# Side chain by side chain: a nanobody against Vibrio ParA

A lone tryptophan, the only one in the target sequence, sits in a helix with an aspartate on either side. Its broad, nonpolar ring and charged neighbors mark the site explored here on the chromosome partitioning protein ParA from Vibrio.

Target sequence: MNKSFSVLVGCFLLLGCIPEENENNKIILSEEDRQALESASTTKEQLTYLYQNFEPVLNRDDTLKGVDADENGIRDDIEEFINALMIPENERDFFRQNARYIQTVFDYDYTEGTEIDAEIAYAHAVKYDLVINCLIQLNLDWDDATGSRRMLDALTLNTKLRSQHYASYNKTLDGTAFEILEPTGDDCE

The binder was a nanobody, a single antibody domain of 122 residues whose framework supports three variable loops, CDR1, CDR2 and CDR3.

Starting sequence: QVQLQESGGGLVQPGGSLRLSCAASGFTVGDYLISWVRQAPGEGREWVSAIKDDGNQKYYADSVKGRFTIARDNVKNTLYLLMDSLKSDDTAVYYCARKRGYIKDLNGIDIWGQGTQVTVSS

This is the structural model for those sequences.
């Protein structure tokens, strides 16, 4: 059910004011949910729990970008999952950086596979190197952080349209030799 | 139990070609940065090539760029290194390795294969 509405609030003399903003894509943690998350030993376990209990929050519209109401570069439903994690804020910011990277892949149509498409795909792919360098800078547990990043990517690429678009982006990069982006210590956003 | 096993090495003349394979078990190659690393006789280990864990970004050391091609087959859970235009300087034991950390940093490798010998002799 996709019911994104304008934020305009009207106050009518009929029966009162009803806020126009009505969100069904929020994660509201019960005490049971909090205890489950607190008992998890890894971020991957937390995400598994959140998906199993809150997957209907995910946007499945026939659009690439879904909804980003505050224009922070992260799809609102994906941001709900990131915000629900019981992790340090610097780790949360790493996942936000990765979510922004994935979202920018939807800014362009790579389906023709031209040389210009490949140049644009290359520019986007450099952001992935920044994400990895940030993970290194934060000294996060590699298996947990990369596994969790991939789980959030899968939540983002949750429709045929989105998965096929990402696949076209990746195919456009095929055959390109990338220059390695050296870590600088300023790789996190 | 996680494991990497290389194959496909051998003796070849300069200008020749070889295809190395690296079969993974106990984990999915597509979930990790997987690298080829080589060690020439009497030398330290040298990073050769890597492929991105969630895509087709491919990286090469300057010494092999344009001659070597890395590939991944997620169905067979196998990594490949196609080596063309081989030179005597390419003589080495070639390892595949699962990487954590900076792509050229050998200290971030947590799993090594046993290695396969490539010999390029004139």

Each candidate placed one or more replacements in the current lead, meaning the best design up to that point. All structures and binding effects were computed rather than measured. Residues are numbered sequentially along each chain, without an antibody numbering scheme.

## Candidate 1: D53Q

Benchmarked against the starting design, the D53Q variant ranked lower for predicted binding. The replacement exchanged a negative charge in CDR2 for a longer, neutral amide. Neither version could be placed on the target with confidence, so there were no reliable contacts to explain the drop. D53 stayed.

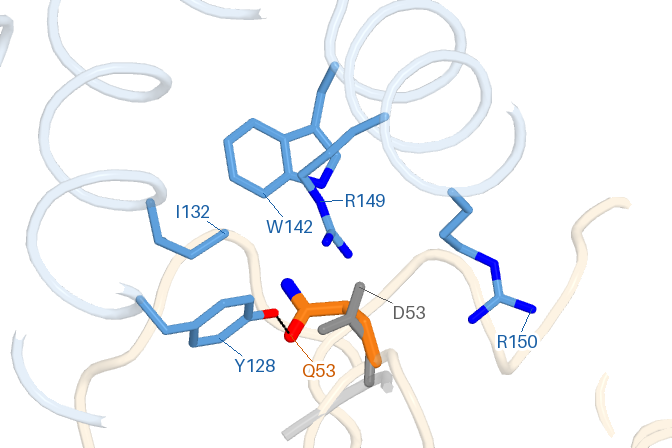
D53Q near target residues Y128, R149 and R150, with the old side chain in gray, the new one in orange and the target's residues in blue. Dashes in these pictures mark polar contacts in a single prediction; the text goes by what most predictions agree on, which may be fewer bonds.

## Candidate 2: R100W + Y102S

With R100W + Y102S, the nanobody's predicted affinity for the target fell. CDR3 traded a positive charge for a bulky ring at one position and lost a ring at the other. The binding geometry remained uncertain, and neither replacement could be blamed individually. The starting design remained the current lead.

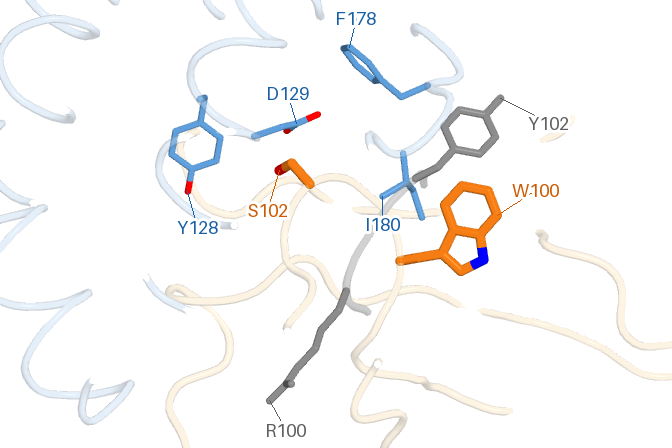
R100W + Y102S, with the old binder laid onto the new pose, beside target residues Y128, D129, F178 and I180.

## Candidate 3: D54Q

D54Q, when placed in the current lead, produced a large favorable shift in modelled binding. The complex now had a credible arrangement, in which Q54 of CDR2 rested against target R150.

That contact alone did not explain the gain, since an aspartate would ordinarily suit an arginine neighbor. Glutamine reaches farther and is less costly to shield from water, and either property may have helped CDR2 settle. D54Q was carried forward.

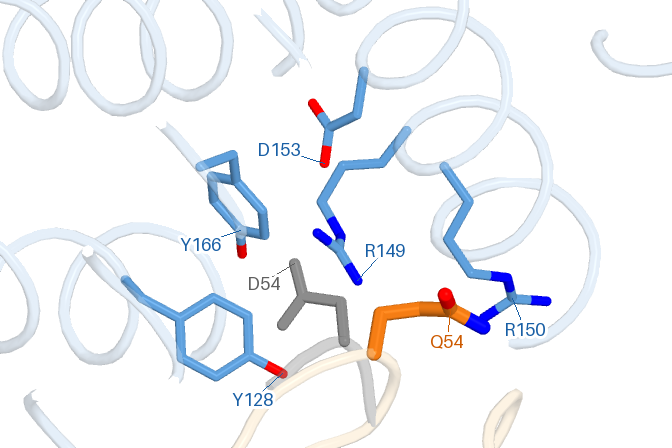
D54Q among target residues Y128, R149, R150, D153 and Y166.

## Candidate 4: L33S + Q57R

With L33S + Q57R in place, predicted binding fell sharply. L33 in CDR1 had made no consistent contact with the target. Q57 in CDR2 had hydrogen-bonded to the backbone of target A125 and lain against both A125 and F178. After the replacements, the nanobody could no longer be positioned reliably.

Arginine may have fitted poorly in the glutamine's space, or serine may have removed support for the nanobody's own loops. The two effects could not be separated, and both replacements were dropped.

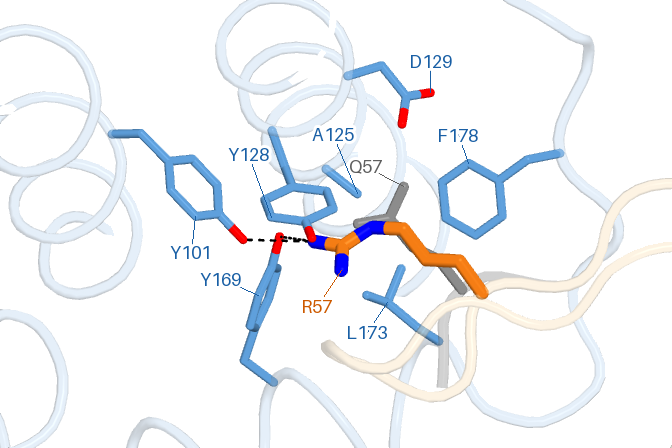
Q57R with target residues including A125, Y128, D129 and F178.

## Candidate 5: G101L

Compared with the current lead, the G101L variant ranked far lower for computed binding. G101 in CDR3 had only grazed target I136 and W142, and with leucine there the complex lost its well-defined arrangement.

A hydrophobic side chain can look inviting beside two hydrophobic target residues. However, glycine permits backbone shapes that leucine adopts poorly, so the replacement may have distorted the loop. G101 was retained.

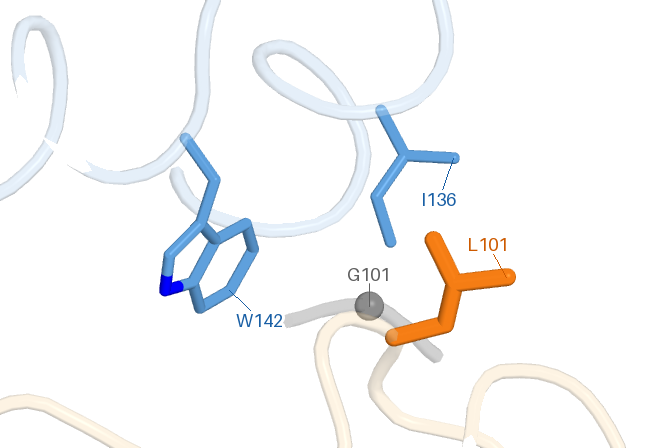
G101L beside target residues I136 and W142.

## Candidate 6: Y102R

With Y102R, the expected affinity for the target fell steeply. The CDR3 tyrosine had lain along target I180, E182 and P183, with a hydrogen bond to E182. Arginine formed a salt bridge with E182 and touched I136 and P183, but no longer covered I180.

Elsewhere, binder Q54 gained a backbone hydrogen bond to target Y166, while binder K52 came close to the similarly charged target R149. The new salt bridge apparently could not make up for the lost ring and this possible repulsion. The current lead was unchanged.

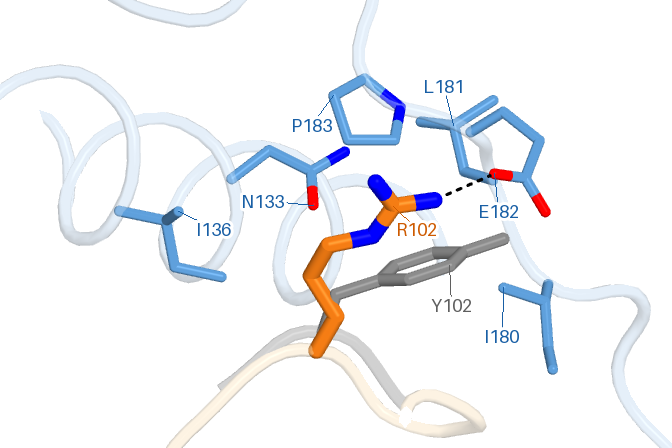
Y102R with target residues including I136, I180, E182 and P183.

## Candidate 7: G101A

Introducing G101A into the current lead shifted predicted binding unfavorably, though less than leucine had. Alanine brushed target I136 and W142 just as lightly as glycine, so the contacts offered no explanation. A backbone preference remained plausible, and glycine stayed.

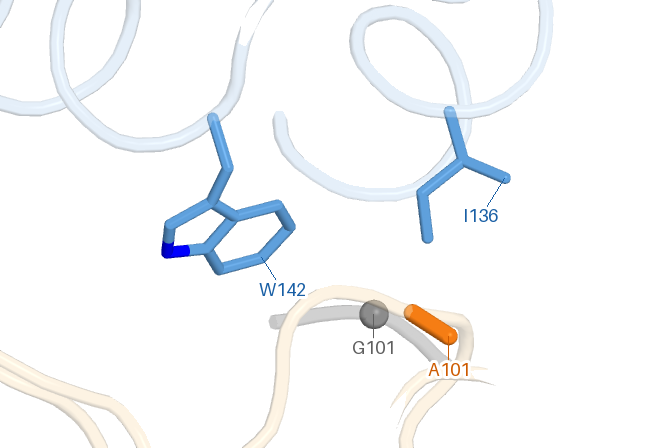
G101A next to target residues I136 and W142.

## Candidate 8: K52R

With K52R in place, modelled binding rose. The CDR2 lysine had hydrogen-bonded to target Y101 and leaned on target Y128. Arginine gave up that hydrogen bond but kept the Y128 contact, reached target I132 and formed a salt bridge with target D129. Binder Y59 also gained contact with target E179, while binder D53 lost a salt bridge to target R150.

Both side chains are positive, so shape probably made the difference. Arginine ends in a broad, flat group that can lie against nonpolar neighbors while pairing with a carboxylate. K52R joined D54Q in the current lead.

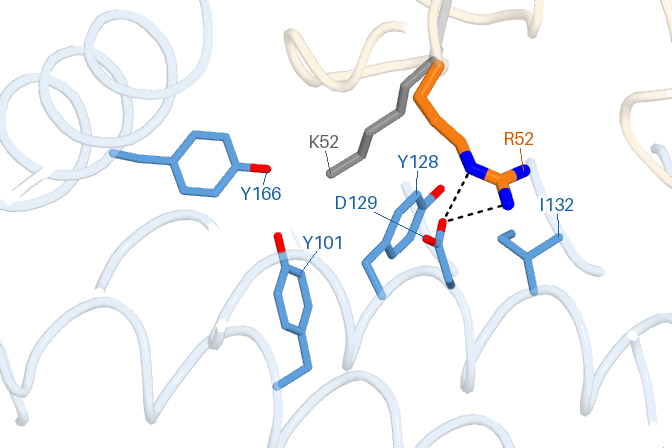
K52R among target residues Y101, Y128, D129 and I132.

## Candidate 9: R100K + Y102F

Set against the current lead, the R100K + Y102F variant ranked higher for predicted binding. Lysine at binder position 100 did what arginine had done, resting on target W142 and forming a salt bridge with D143. Phenylalanine at position 102 preserved the contacts with target I180, E182 and P183, but lacked the hydroxyl that had bonded to E182.

That hydrogen bond therefore seemed dispensable in this pairing. No new contact accounted for the improvement, and neither replacement could take the credit alone. Both were carried forward.

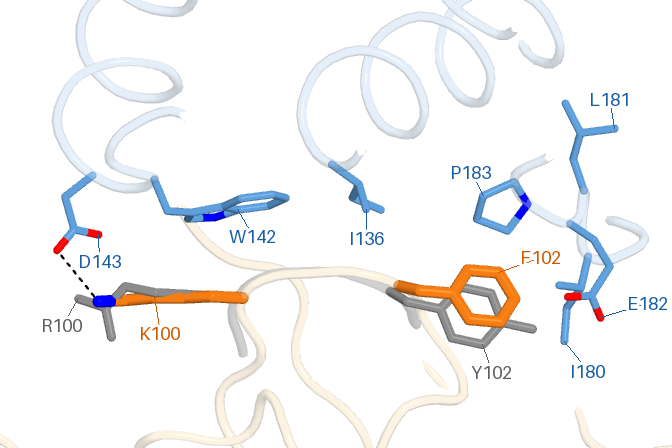
R100K + Y102F with target residues including W142, D143, I180, E182 and P183.

## Candidate 10: K99V

With K99V, the computed affinity of the binder for the target rose. Both residues at this CDR3 position made only glancing contact with target W142, leaving the gain unexplained by the interface itself. A compact, branched valine may have supported the base of the loop better than a long, charged lysine. K99V entered the current lead.

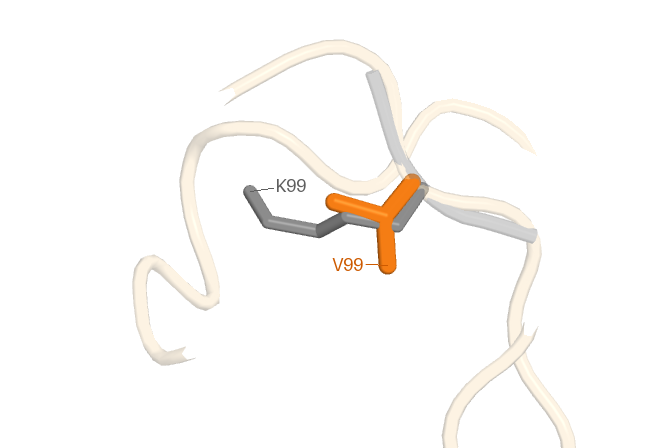
K99V, with no target residue close enough to be drawn.

## Candidate 11: Q57I + K104W

Q57I + K104W, when placed in the current lead, caused a large unfavorable shift in predicted binding. Isoleucine kept contact with target A125 and F178 and added Y128, but could not reproduce glutamine's hydrogen bonds to the A125 backbone and D129.

In CDR3, tryptophan retained the lysine's contact with target I180 and extended to P183. Meanwhile, binder F102 left target I180 and E182 and met I136. Lost hydrogen bonds, a displaced phenylalanine or both could have caused the decline. Neither replacement was kept.

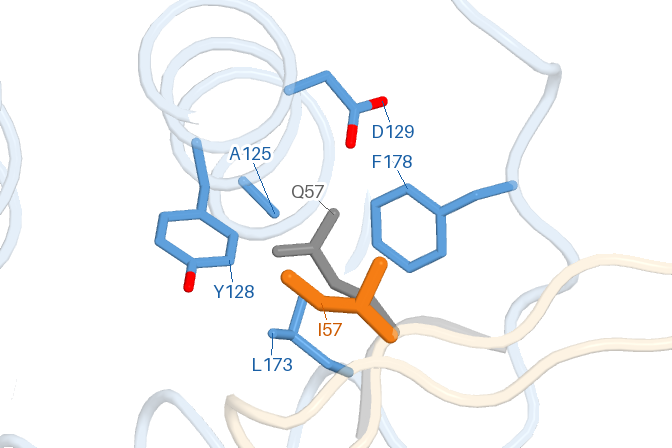
Q57I amid target residues A125, Y128, D129, L173 and F178.

## Candidate 12: Y59M

With Y59M in place, expected binding dropped sharply. This CDR2 tyrosine had joined two parts of the target, hydrogen-bonding to D129 in a helix while lying along F178, E179 and I180 in a loop. Methionine held only F178 and I180.

Neighboring contacts rearranged as well. Binder R52 exchanged target I132 for F178, and binder G55 gained a backbone hydrogen bond with target D174, while binder W47 lost touch with target I180. A flexible, nonpolar chain seemed a poor substitute for a rigid ring with a polar tip, and Y59 stayed.

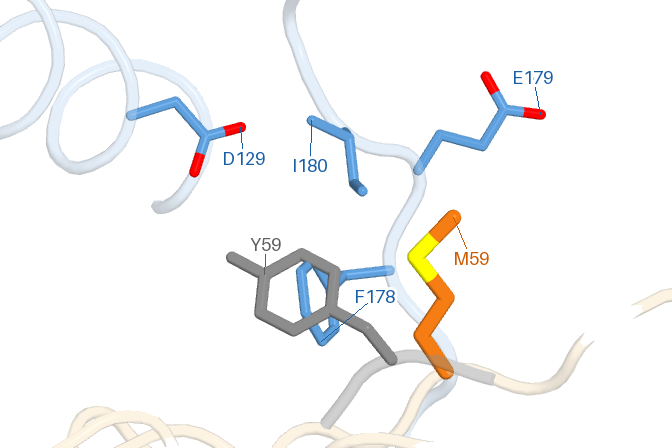
Y59M beside target residues D129, F178, E179 and I180.

## Candidate 13: G101N

Benchmarked against the current lead, the G101N variant ranked about equally for predicted binding. Asparagine, like glycine, skimmed target I136 and W142, and binder I103 picked up a contact with target I180.

Size alone could not explain this position, because the smaller alanine had fared worse than glycine. Asparagine adopts glycine-like backbone shapes more readily than alanine or leucine, which could account for all three results, although the surrounding sequence had also changed since those candidates. With no clear gain, G101 was kept.

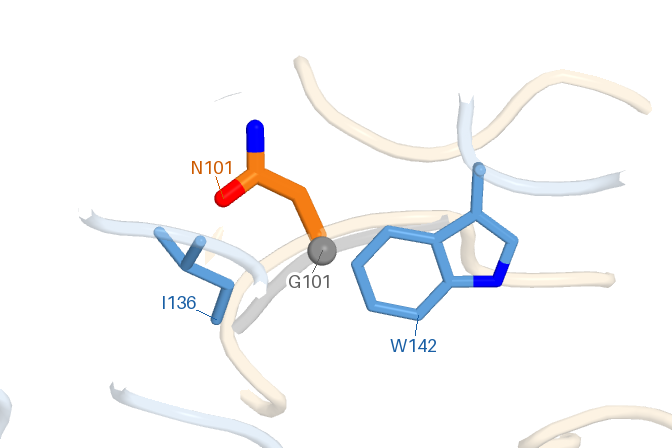
G101N alongside target residues I136 and W142.

## Candidate 14: Y59N

With Y59N, modelled affinity fell by a wide margin. Asparagine touched target F178 and I180 and hydrogen-bonded to the F178 backbone, but lost the tyrosine's contacts with D129 and E179.

Binder G55 and N56 gained backbone hydrogen bonds to the target loop, while the losses included the salt bridge from binder D31 to target R150. The short amide probably could not span the gap between loop and helix. It was not carried forward.

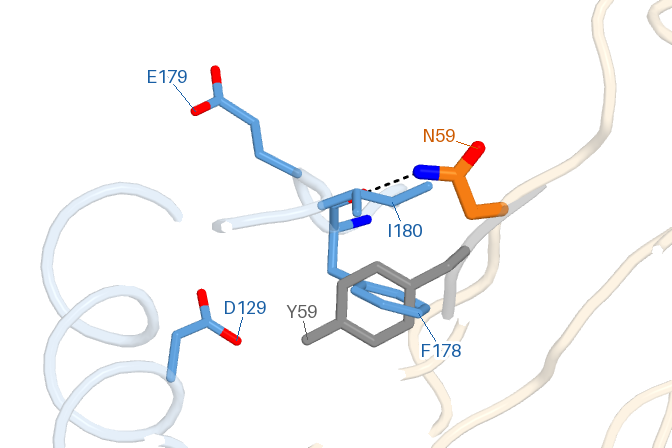
Y59N near target residues D129, F178, E179 and I180.

## Candidate 15: Y59H

Placing Y59H in the current lead shifted computed binding unfavorably, though less severely than methionine or asparagine. Histidine made the same direct contacts as asparagine, again missing target D129 and E179. Binder R52 also lost target I132, and binder N56 lost target N170 and L173.

An aromatic ring may have softened the penalty by preserving some of tyrosine's flat surface, even without its reach. The current lead kept Y59.

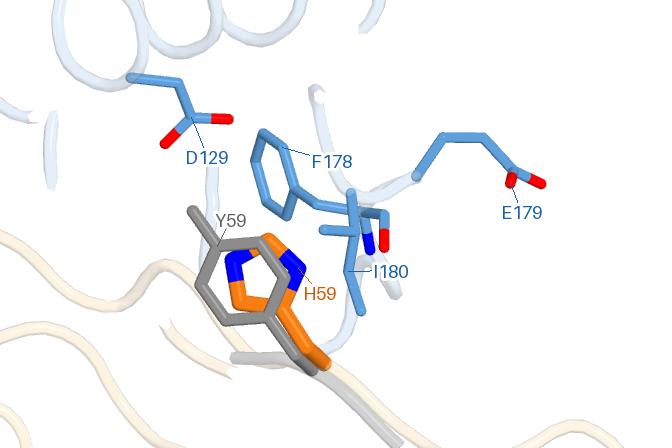
Y59H with target residues D129, F178, E179 and I180.

## Candidate 16: Y59R

With Y59R in place, predicted binding fell heavily. Arginine did reach target D129, replacing the hydrogen bond with a salt bridge, and it still touched F178 and I180. However, it lost contact with target E179. Binder Q57 also lost its hydrogen bond to D129, and binder K65 its salt bridge to E179.

Reaching the aspartate was evidently insufficient. With binder R52 already paired there, a second arginine may have disrupted a shared network. Tyrosine was retained.

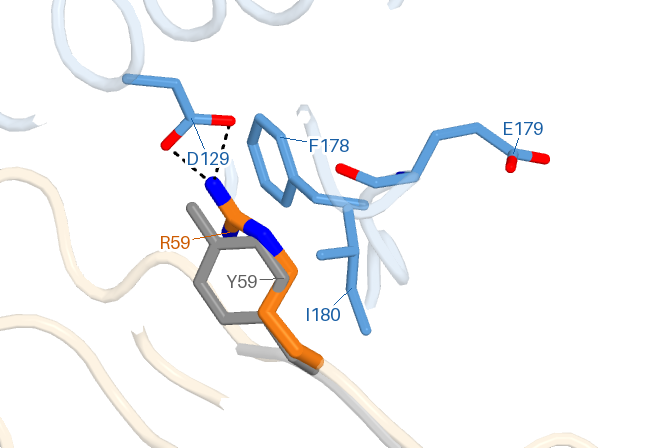
Y59R among target residues D129, F178, E179 and I180.

## Candidate 17: Q57E

Relative to the current lead, the Q57E variant ranked lower for modelled binding. Glutamate sat against target A125, L173 and F178, but the hydrogen bonds to the A125 backbone and D129 disappeared. Binder K58 lost its salt bridge with target D174, while binder I103 gained contact with target I180.

Glutamate has nearly the same shape as glutamine, but it normally cannot donate a hydrogen bond, and here it brought a negative charge near D129. Those differences probably explained the loss. Q57 stayed.

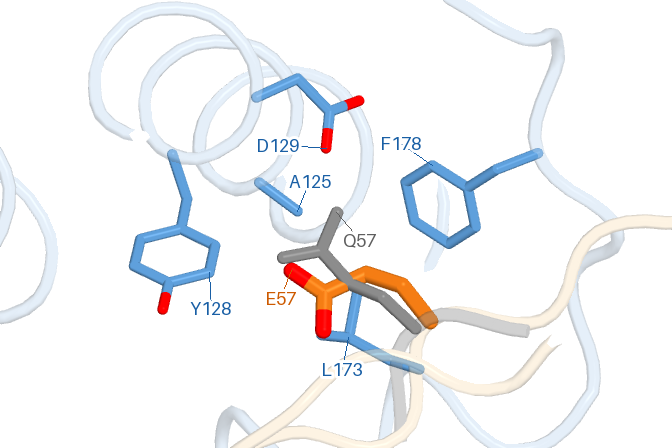
Q57E beside target residues A125, D129, L173 and F178.

## The highest-ranked design

The best design was candidate 10, which carried K52R + D54Q + K99V + R100K + Y102F. It ranked far above the starting design for predicted binding, and its interface was modelled with confidence.

Final sequence: QVQLQESGGGLVQPGGSLRLSCAASGFTVGDYLISWVRQAPGEGREWVSAIRDQGNQKYYADSVKGRFTIARDNVKNTLYLLMDSLKSDDTAVYYCARVKGFIKDLNGIDIWGQGTQVTVSS

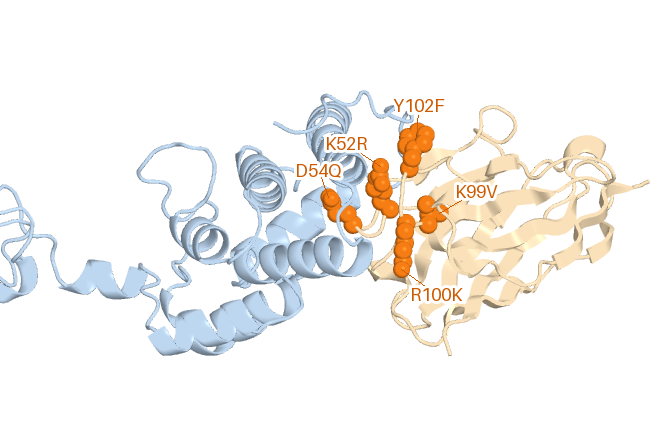
The whole final complex, with the target in pale blue, the binder in pale orange and side chains that differ from the start as orange spheres.

## What this target wants from a binder

The predictions favored a CDR2 network around target D129: an arginine at binder position 52 for a salt bridge, a hydrogen-bond-donating glutamine at 57, and a tyrosine at 59 that also lay along the target loop from F178 to I180. Glutamine was strongly preferred to aspartate at binder position 54, where it ended up against target Y128 and Y166. Next door, the preference was reversed, and binder D53 paired with target R149 in the final complex.

In CDR3, the favored combination was a compact valine at 99, a lysine at 100 spanning target W142 and D143, and a phenylalanine at 102 covering target I180, E182 and P183. Binder position 101 suited glycine and tolerated asparagine.

The replacements to avoid, by these predictions, were those that removed the tyrosine at 59, put a negative charge at 57, placed alanine or leucine at 101, or traded the ring at 102 for arginine. A new salt bridge accompanied better predicted binding where the existing packing survived, and much worse predicted binding where it cost an aromatic ring.